The problem at this site is one of mixed chemistry. The target is a phage tail protein from Flavobacteriales, and the sequence shown may be one domain of it. The surface in question joins two unlike neighbours: a set of strands rich in lysine, and a chain end where a short helix runs out into a loop with leucine and phenylalanine exposed. A binder has to offer negative charge to the first, nonpolar surface to the second, and enough hydrogen bonding to hold the two halves together. The binder is a nanobody, a single antibody domain that reaches its target mainly through three loops, CDR1, CDR2 and CDR3. Every structure here, and every verdict on binding, comes out of computation; nothing has been measured at the bench.

Target sequence: MYKYIILIAILLLVACKSETKKDTNETVKDEITEITTNVKPKGNTTYLCKINDIDWAYTKASGILSTHAKTKKRTALITFKKKLEKGSEHLQLTYDADTFQLIAASLQLKFPKKDGSLFTCYYDLKPETRKRHPESELSGSIDLSNASSASGTAEIKNLNINYEKENLKNLENAVLTITGLKFENIGYSDTDNLFK
Starting nanobody sequence: QVQLVESGGGSAQPGGSLRLSCAVSGSGFSILAAGWFRQAPGKQRELVARITTSSGKINYADSVKGRFTISRDNGWNTVYLQSNSLKPEDSAVYYCNVYVFSLEEVKIIEYWGQGTQVTVSS

Modelled complex:
Amino acid sequence: MYKYIILIAILLLVACKSETKKDTNETVKDEITEITTNVKPKGNTTYLCKINDIDWAYTKASGILSTHAKTKKRTALITFKKKLEKGSEHLQLTYDADTFQLIAASLQLKFPKKDGSLFTCYYDLKPETRKRHPESELSGSIDLSNASSASGTAEIKNLNINYEKENLKNLENAVLTITGLKFENIGYSDTDNLFK
Amino acid sequence: QVQLVESGGGSAQPGGSLRLSCAVSGSGFSILAAGWFRQAPGKQRELVARITTSSGKINYADSVKGRFTISRDNGWNTVYLQSNSLKPEDSAVYYCNVYVFSLEEVKIIEYWGQGTQVTVSS
Repeated sequence: MYKYIILIAILLLVACKSETKKDTNETVKDEITEITTNVKPKGNTTYLCKINDIDWAYTKASGILSTHAKTKKRTALITFKKKLEKGSEHLQLTYDADTFQLIAASLQLKFPKKDGSLFTCYYDLKPETRKRHPESELSGSIDLSNASSASGTAEIKNLNINYEKENLKNLENAVLTITGLKFENIGYSDTDNLFK
Repeated sequence: QVQLVESGGGSAQPGGSLRLSCAVSGSGFSILAAGWFRQAPGKQRELVARITTSSGKINYADSVKGRFTISRDNGWNTVYLQSNSLKPEDSAVYYCNVYVFSLEEVKIIEYWGQGTQVTVSS
């Protein structure tokens, strides 16, 4: 339980700090170009999915397989990052490593505020909060049969923004649906084997 | 960026004790594992103790089992090595080592401290 909390909390903290600092230094002319450029990736990308029917692709990805100390439950956390000219977007998927089913998702995406500036929007769906969101669905599976690479799928419906819905320029971004998510051959490490 | 600072080294008599500390600071990472290694003059660096954050698994070198204890605070801000029943053969430079998951690089990175000297008189 607190492994998920620790990993997710650390990711959110890092993303907030880094992306907030980078977003504060733009001018008006550069704002129009950089709003378009800020959502464009920096470097080569790999297609992953559609988010509200808009293609989303990543620049880096990796996975961690972990064992909870008390319950011995094993989970695979797959992290996808899209590096931008300024800041990054993140998409994280958590799979149960015994049943191979998707059990959680976390996204950090950049969307315009009403004044046109970008801010980071956070979206989480976890087992402990799903009962508050009966409209939200997730499904998908992971293949961990290879000891060092993972492949998998995900579908996520009606994923709500955590905070600051009122700041969104486009309220359709308050709720995400992720479709057609498929990844192949993402490298991962079992954290129980780091010192072997 | 991750920074490691070791402290608590020094001189001890045989049978004595020292508590080594490794302060871990910085942001943008999750600690996955931490450990202590040591190196005596003319010898290879060797594992002393290690602990994995998720599983809590701990391993010790055979030469220190029952005498040394690795631990950490709740936030992983400090990793400790309680070194009891010290022997002259425990004399070495002790290094803190951590593995982190870097959120910026989206990969596992290994970091080493600069080392702290432990000297047990013969």

Numbering simply counts along each chain as shown, so the nanobody numbers do not follow an antibody scheme.

In the starting model, CDR3 of the nanobody covers the lysine-rich strands. Binder Glu104 forms salt bridges with target Lys81 and Lys83, binder Glu105 pairs with target Lys60, and binder Val106 sits among target Lys60, Ala61, Thr79 and Lys81. CDR2 runs along target Thr67 and Ala69 through binder Ser54 and Ser55. The chain end of the target, Leu194 and Phe195, is met by binder Leu32, Ala33, Phe37, Arg50, Tyr99 and Ile108. This is the first parent.

The first design carries the swap T52I, in CDR2, facing the target's last helix. It is binding to the target that is assessed for this variant, and it is predicted to bind more strongly than the parent. Thr52 makes only light contact with target Thr191 and Asp192. Ile52 still touches both lightly and now also reaches Leu194 and Phe195. Nearby, binder Arg50 moves its hydrogen bond from the backbone of Phe195 to that of Leu194. A likely reason for the gain is that isoleucine offers more nonpolar surface than threonine beside a leucine and a phenylalanine. T52I is carried forward.

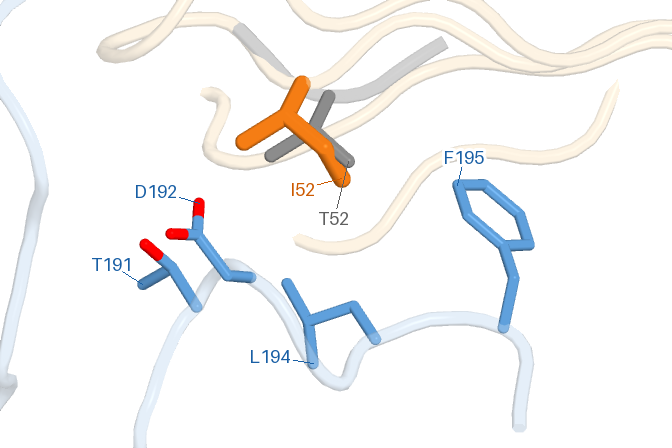
Close-up of T52I, with the old side chain in gray, the new one in orange and target residues Thr191, Asp192, Leu194 and Phe195 in blue. These views use one predicted model apiece and draw its polar contacts as dashes; the description keeps to bonds found in a majority of the models.

The next design makes the swap A33F, in CDR1, where the parent's Ala33 rests on target Leu194 and Phe195. Against the target, the variant is predicted to perform worse than the parent. Phe33 keeps both contacts and adds Thr191, yet its neighbours pay for it: binder Leu32 lets go of Leu194, binder Phe37 lets go of Phe195, and Arg50 loses its hydrogen bond to the backbone of Leu194. The bulk of the phenylalanine probably disturbs residues that were already well placed. The parent keeps Ala33.

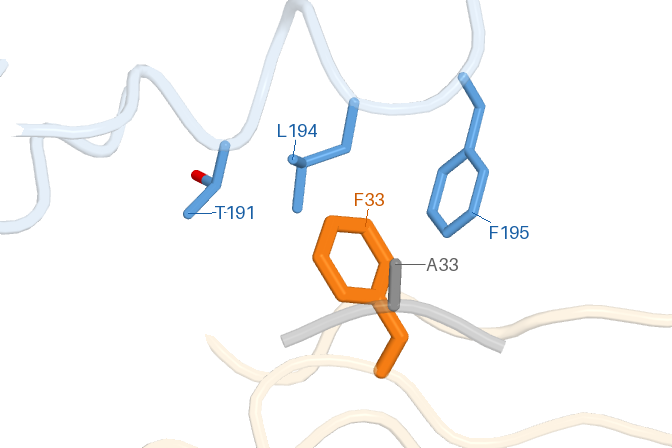
Close-up of A33F, with target residues Thr191, Leu194 and Phe195.

Y99A comes next, in CDR3, where Tyr99 lies against target Leu194 and Phe195. The interaction made by this variant is predicted to gain a large amount of strength over the parent. Ala99 touches the same two target residues, with a much smaller side chain. Elsewhere, binder Ile52 now rests on Asp192 and binder Glu110 on Phe195. These are modest additions, and the contacts do not really explain so large an effect. Y99A joins T52I in the parent.

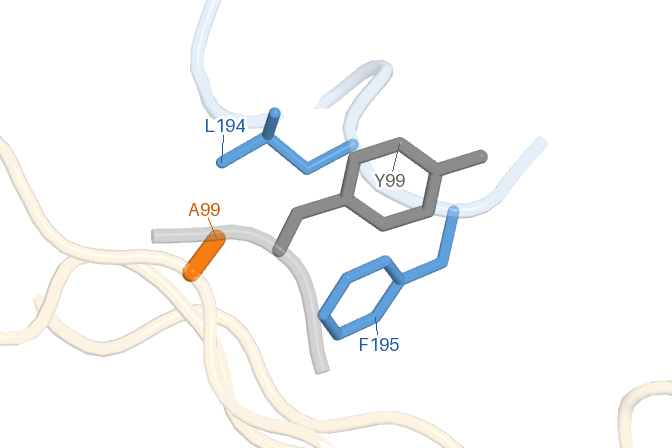
Close-up of Y99A, with target residues Leu194 and Phe195.

The following design combines R50E + S54G + V98T. The first two swaps are in CDR2 and the third is in CDR3. Judged against the parent, the combination is predicted to confer far weaker binding to the target. Arg50 had hydrogen-bonded to the backbone of target Asp192 and Leu194 and lain along Phe195 and Lys196, despite sharing a positive charge with that lysine. Glu50 keeps only a light touch on Phe195. Ser54 had hydrogen-bonded to the backbone of Thr67 and, backbone to backbone, with Ala69; Gly54 has neither bond. Val98 had only grazed Phe195, and Thr98 has no lasting contact. The lost hydrogen bonds plausibly account for much of the drop, but the three swaps cannot be told apart here. The parent stays as it was.

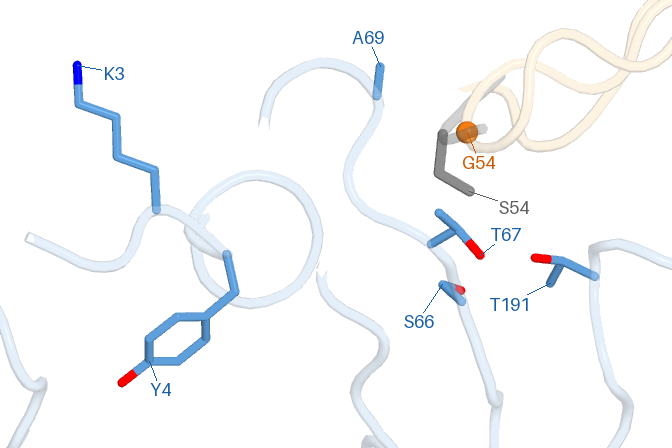
Close-up of S54G, with target residues Lys3, Tyr4, Ser66, Thr67, Ala69 and Thr191.

Another triple follows, A33G + K57I + E110Y, with one swap in each CDR. Applied to the parent, it is predicted to favor binding. At 33, the contact with Leu194 disappears and Gly33 only brushes Phe195. At 57, Lys57 had sat near target Lys196, positive beside positive, whereas Ile57 rests on Asp192. At 110, Glu110 had touched Phe195, and Tyr110 covers both Leu194 and Phe195. Around them, binder Leu47 gains Phe195, and Ile52 gains Leu194 and Phe195 while giving up Thr191. The combination removes a charge repulsion and adds nonpolar and aromatic surface at the chain end, which may be why it helps, though no single swap can claim the credit. All three are carried forward.

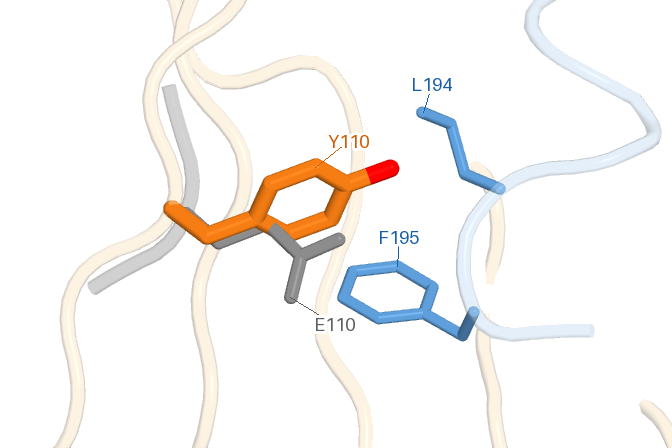
Close-up of E110Y, with target residues Leu194 and Phe195.

Attention moves to the strands with V106L, in CDR3. Val106 lies among target Lys60, Ala61, Ser62, Thr79 and Lys81, and its backbone hydrogen-bonds to Ser62. It is again binding to the target that is assessed, and the variant is predicted to bind less strongly than the parent. Leu106 keeps the backbone bond and most of the contacts but loses the one with the Ser62 side of the groove, and binder Phe101 loses Thr79. One more carbon may simply be too much in a closely filled spot. The parent keeps Val106.

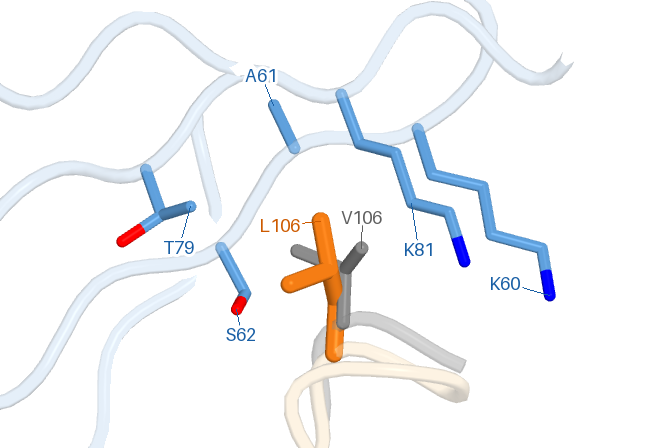
Close-up of V106L, with target residues Lys60, Ala61, Ser62, Thr79 and Lys81.

A34F is a swap in CDR1, at a residue that only just reaches target Phe195. Against the target, this variant is predicted to perform about on par with the parent. Phe34 makes the same slight contact with Phe195 as Ala34 did, and nothing else at the interface changes. The larger aromatic ring evidently finds no new partner on the target in this model. The swap is not carried forward.

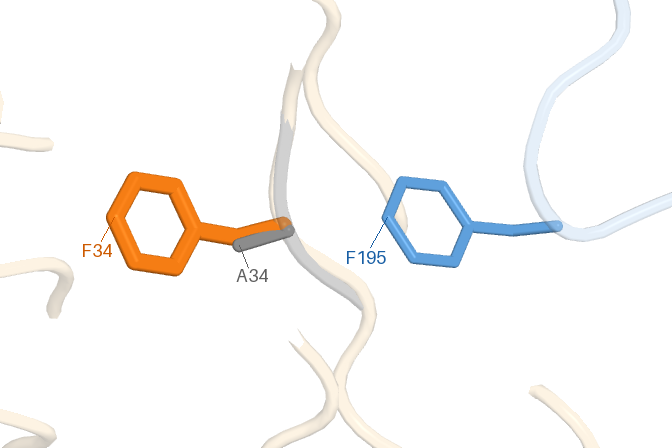
Close-up of A34F, with target residue Phe195.

The next design joins G28H + G56S + V106S, one swap in each CDR. The interaction made by this variant is predicted to lose a great deal of strength against the parent. His28, like Gly28, has no steady contact with the target, and Ser56, like Gly56, only grazes Ala69. The visible change is at 106, where Ser106 keeps its backbone bond to Ser62 but, of the five residues Val106 had covered, still rests only on Lys60. Binder Leu32, Phe101 and Ile108 each lose a contact too, while the backbone of binder Leu103 gains a hydrogen bond to Lys81. The small, polar serine probably fills the spot poorly, although the swaps were made together and the blame cannot be assigned with certainty. The parent is unchanged.

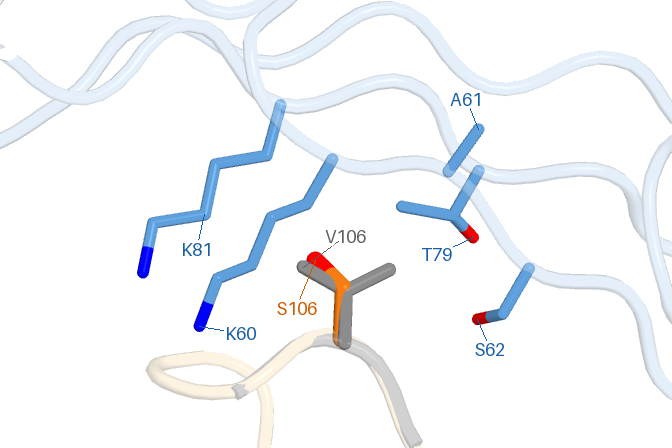
Close-up of V106S, with target residues Lys60, Ala61, Ser62, Thr79 and Lys81.

V106D tests the same CDR3 position alone, now with a negative charge close to the target's lysines. Judged against the parent, the swap is predicted to confer much diminished binding to the target. Asp106 does form a salt bridge with Lys81, but it gives up Lys60, Ala61, Ser62 and Thr79, along with the backbone bond to Ser62. Binder Glu104 meanwhile loses its salt bridges with Lys81 and Lys83. The new charge seems to compete for a lysine that is already paired, at the cost of nonpolar contact. Val106 stays in the parent.

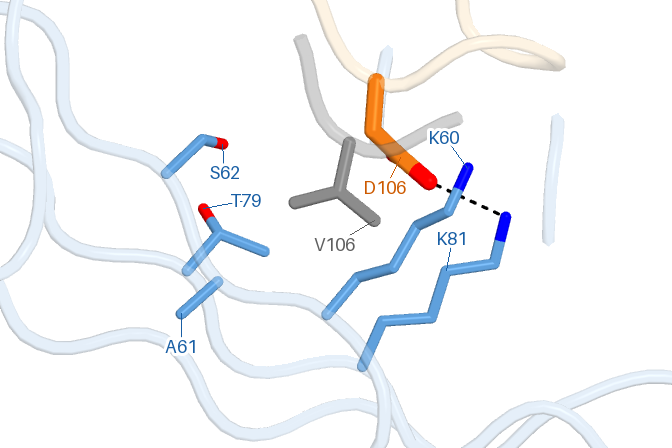
Close-up of V106D, with target residues Lys60, Ala61, Ser62, Thr79 and Lys81.

G28M returns to CDR1, at a position with no steady contact to the target. Applied to the parent, it is predicted to be roughly binding-neutral. Met28 finds no lasting contact either, and the rest of the interface is unchanged, which fits a residue lying outside the contact area. The parent keeps Gly28.

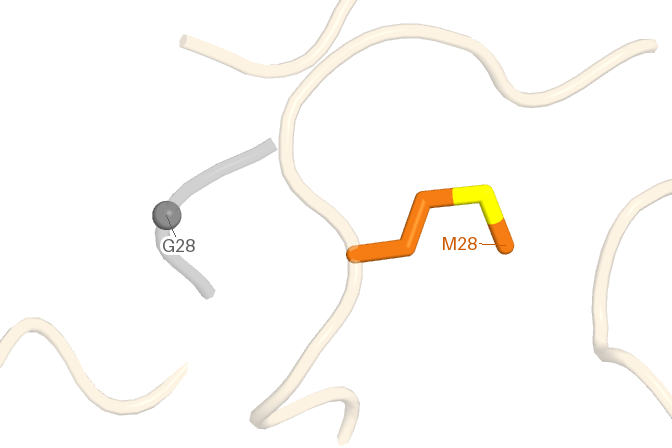
Close-up of G28M, with the old binder laid onto the new pose and no target residue close enough to be drawn.

Next is G28T + G56L + Y110V, again spread across the three CDRs. Binding to the target is assessed once more, and the variant is predicted to bind about as strongly as the parent. Thr28 makes no steady contact. Leu56 settles on Ala69, which Gly56 had only grazed. Val110 keeps Phe195 but loses the Leu194 contact that Tyr110 had. Binder Leu32 loses Leu194, binder Leu47 loses Phe195, and Ile52 trades Phe195 for Thr191. A gain at 56 may offset losses at the chain end, but the combination cannot show that. None of the three is carried forward.

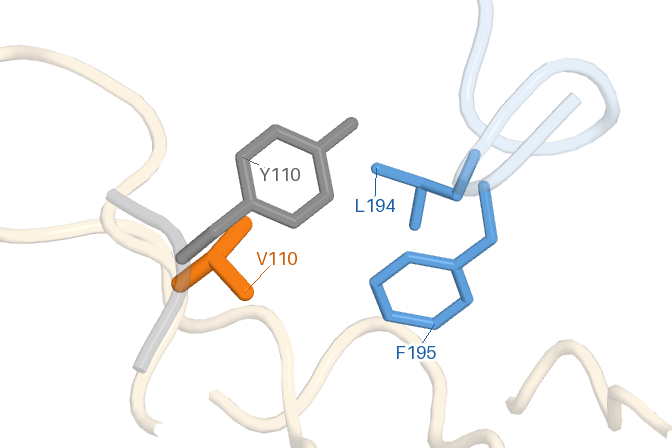
Close-up of Y110V, with target residues Leu194 and Phe195.

The design after that combines S54N in CDR2 with two CDR3 swaps, as S54N + L103Y + I108L. Against the target, it is predicted to perform about on par with the parent. Asn54 keeps the backbone-to-backbone bond with Ala69 and touches Ser66, but lacks the side-chain hydrogen bond that Ser54 made to the backbone of Thr67. At Tyr103, the binder's backbone gains a hydrogen bond to Lys81. Leu108 holds Leu194 but not Ile64. Several neighbouring contacts also come and go, and gains and losses seem to balance. The parent stays as it was.

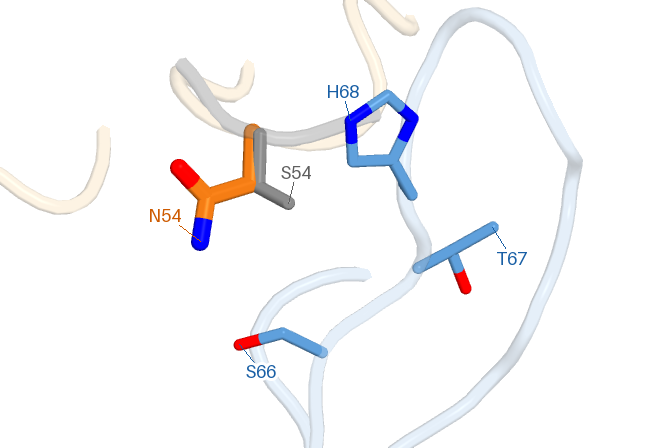
Close-up of S54N, with target residues Ser66, Thr67 and His68.

F29Y is a swap in CDR1, at another residue without steady contact to the target. The interaction made by this variant is predicted to keep about the strength of the parent. Tyr29 adds a hydroxyl group to the ring but gains no lasting contact, and the interface is otherwise the same. The parent keeps Phe29.

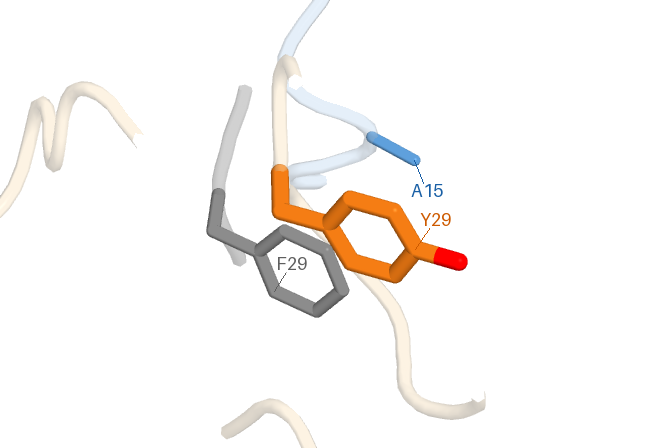
Close-up of F29Y, with target residue Ala15.

I57P goes back to CDR2, where Ile57 rests on target Asp192. Judged against the parent, it is predicted to confer diminished binding to the target. Pro57 has no steady contact with the target. Ile52 picks up Thr191, while Glu104, far off in CDR3, loses its salt bridge with Lys83. The lost contact at 57 is the simplest explanation, though the change at Glu104 may contribute. Ile57 stays.

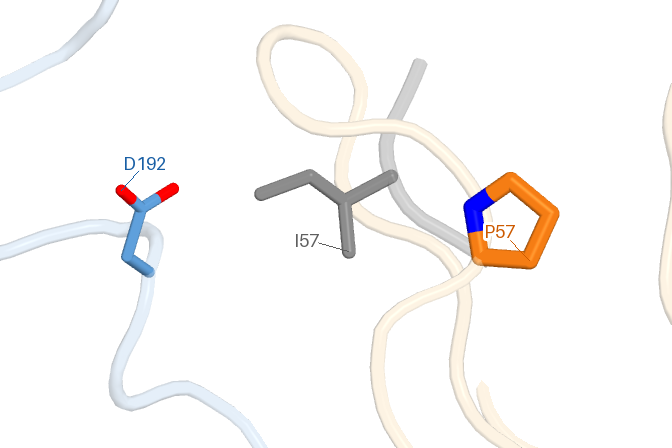
Close-up of I57P, with target residue Asp192.

The last design makes the swap G33Y, in CDR1, where Gly33 only brushes target Phe195. Applied to the parent, it is predicted to disfavor binding strongly. Tyr33 gains solid contact with Leu194 and Phe195, but binder Arg50 loses its hydrogen bond to the backbone of Asp192 and its contact with Lys196. As with Phe33 earlier, a large side chain here appears to cost more through its neighbours than it earns itself. Gly33 is kept.

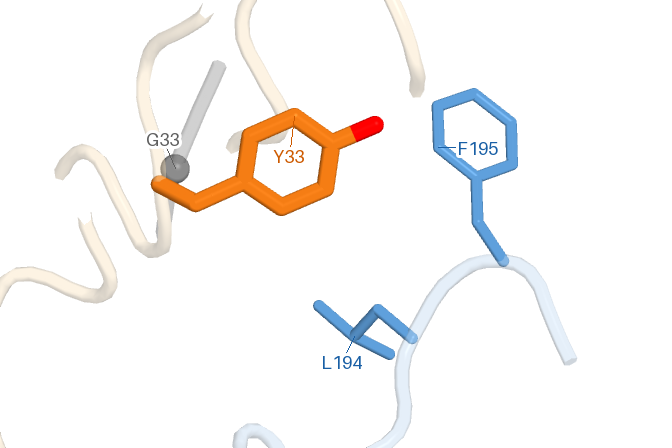
Close-up of G33Y, with target residues Leu194 and Phe195.

The overall best is therefore the parent that came out of A33G + K57I + E110Y, which also holds T52I and Y99A. It is predicted to bind far more strongly than the starting nanobody, and its modelled interface is confident.

Final nanobody sequence: QVQLVESGGGSAQPGGSLRLSCAVSGSGFSILGAGWFRQAPGKQRELVARIITSSGIINYADSVKGRFTISRDNGWNTVYLQSNSLKPEDSAVYYCNVAVFSLEEVKIIYYWGQGTQVTVSS

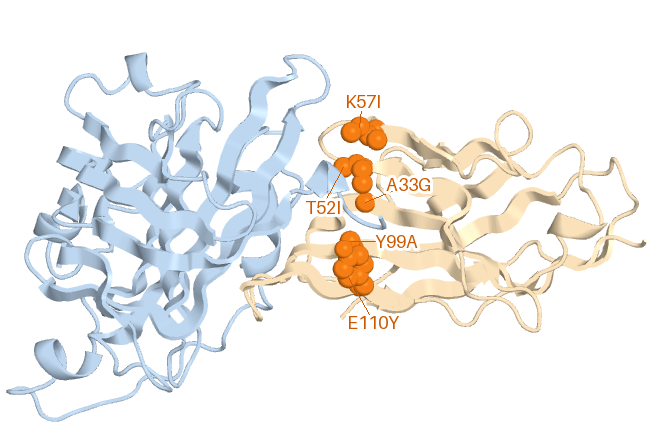
The whole final complex, with the target in pale blue, the binder in pale orange and the side chains that differ from the start shown as orange spheres.

What this target wants from a binder, as far as the predictions go, is a different chemistry at each end. Over the target's Leu194 and Phe195, they favor nonpolar side chains around a small center. Isoleucine at binder 52 is favored over threonine, and alanine at 99 strongly over tyrosine. Position 33 should stay small: phenylalanine did worse there than alanine, and tyrosine far worse than glycine, while glycine's own edge over alanine was never isolated. Tyrosine at 110 came in with a helpful combination, but valine there, in another combination, did about as well, so the aromatic ring may not be essential. At 57, isoleucine is favored over proline; its advantage over lysine is likely but was not tested alone.

Arginine at 50 seems worth keeping for its hydrogen bonds to the target's backbone, and replacing it with glutamate was part of a design that did far worse. Serine at 54 also bonds to the target, yet asparagine was tolerated within a combination, so its importance is less certain.

Over the lysine-rich strands, the predictions favor valine at 106. Leucine did worse and aspartate far worse, each on its own, and serine was part of a far weaker combination. The negative charge belongs instead at Glu104 and Glu105, which pair with Lys81, Lys83 and Lys60, though neither was itself varied. Single swaps at 28, 29 and 34 changed little, so those positions offer little to gain. The main things to avoid are bulk at 33, a charge at 106, and any change that pulls Arg50 or Glu104 away from its partners.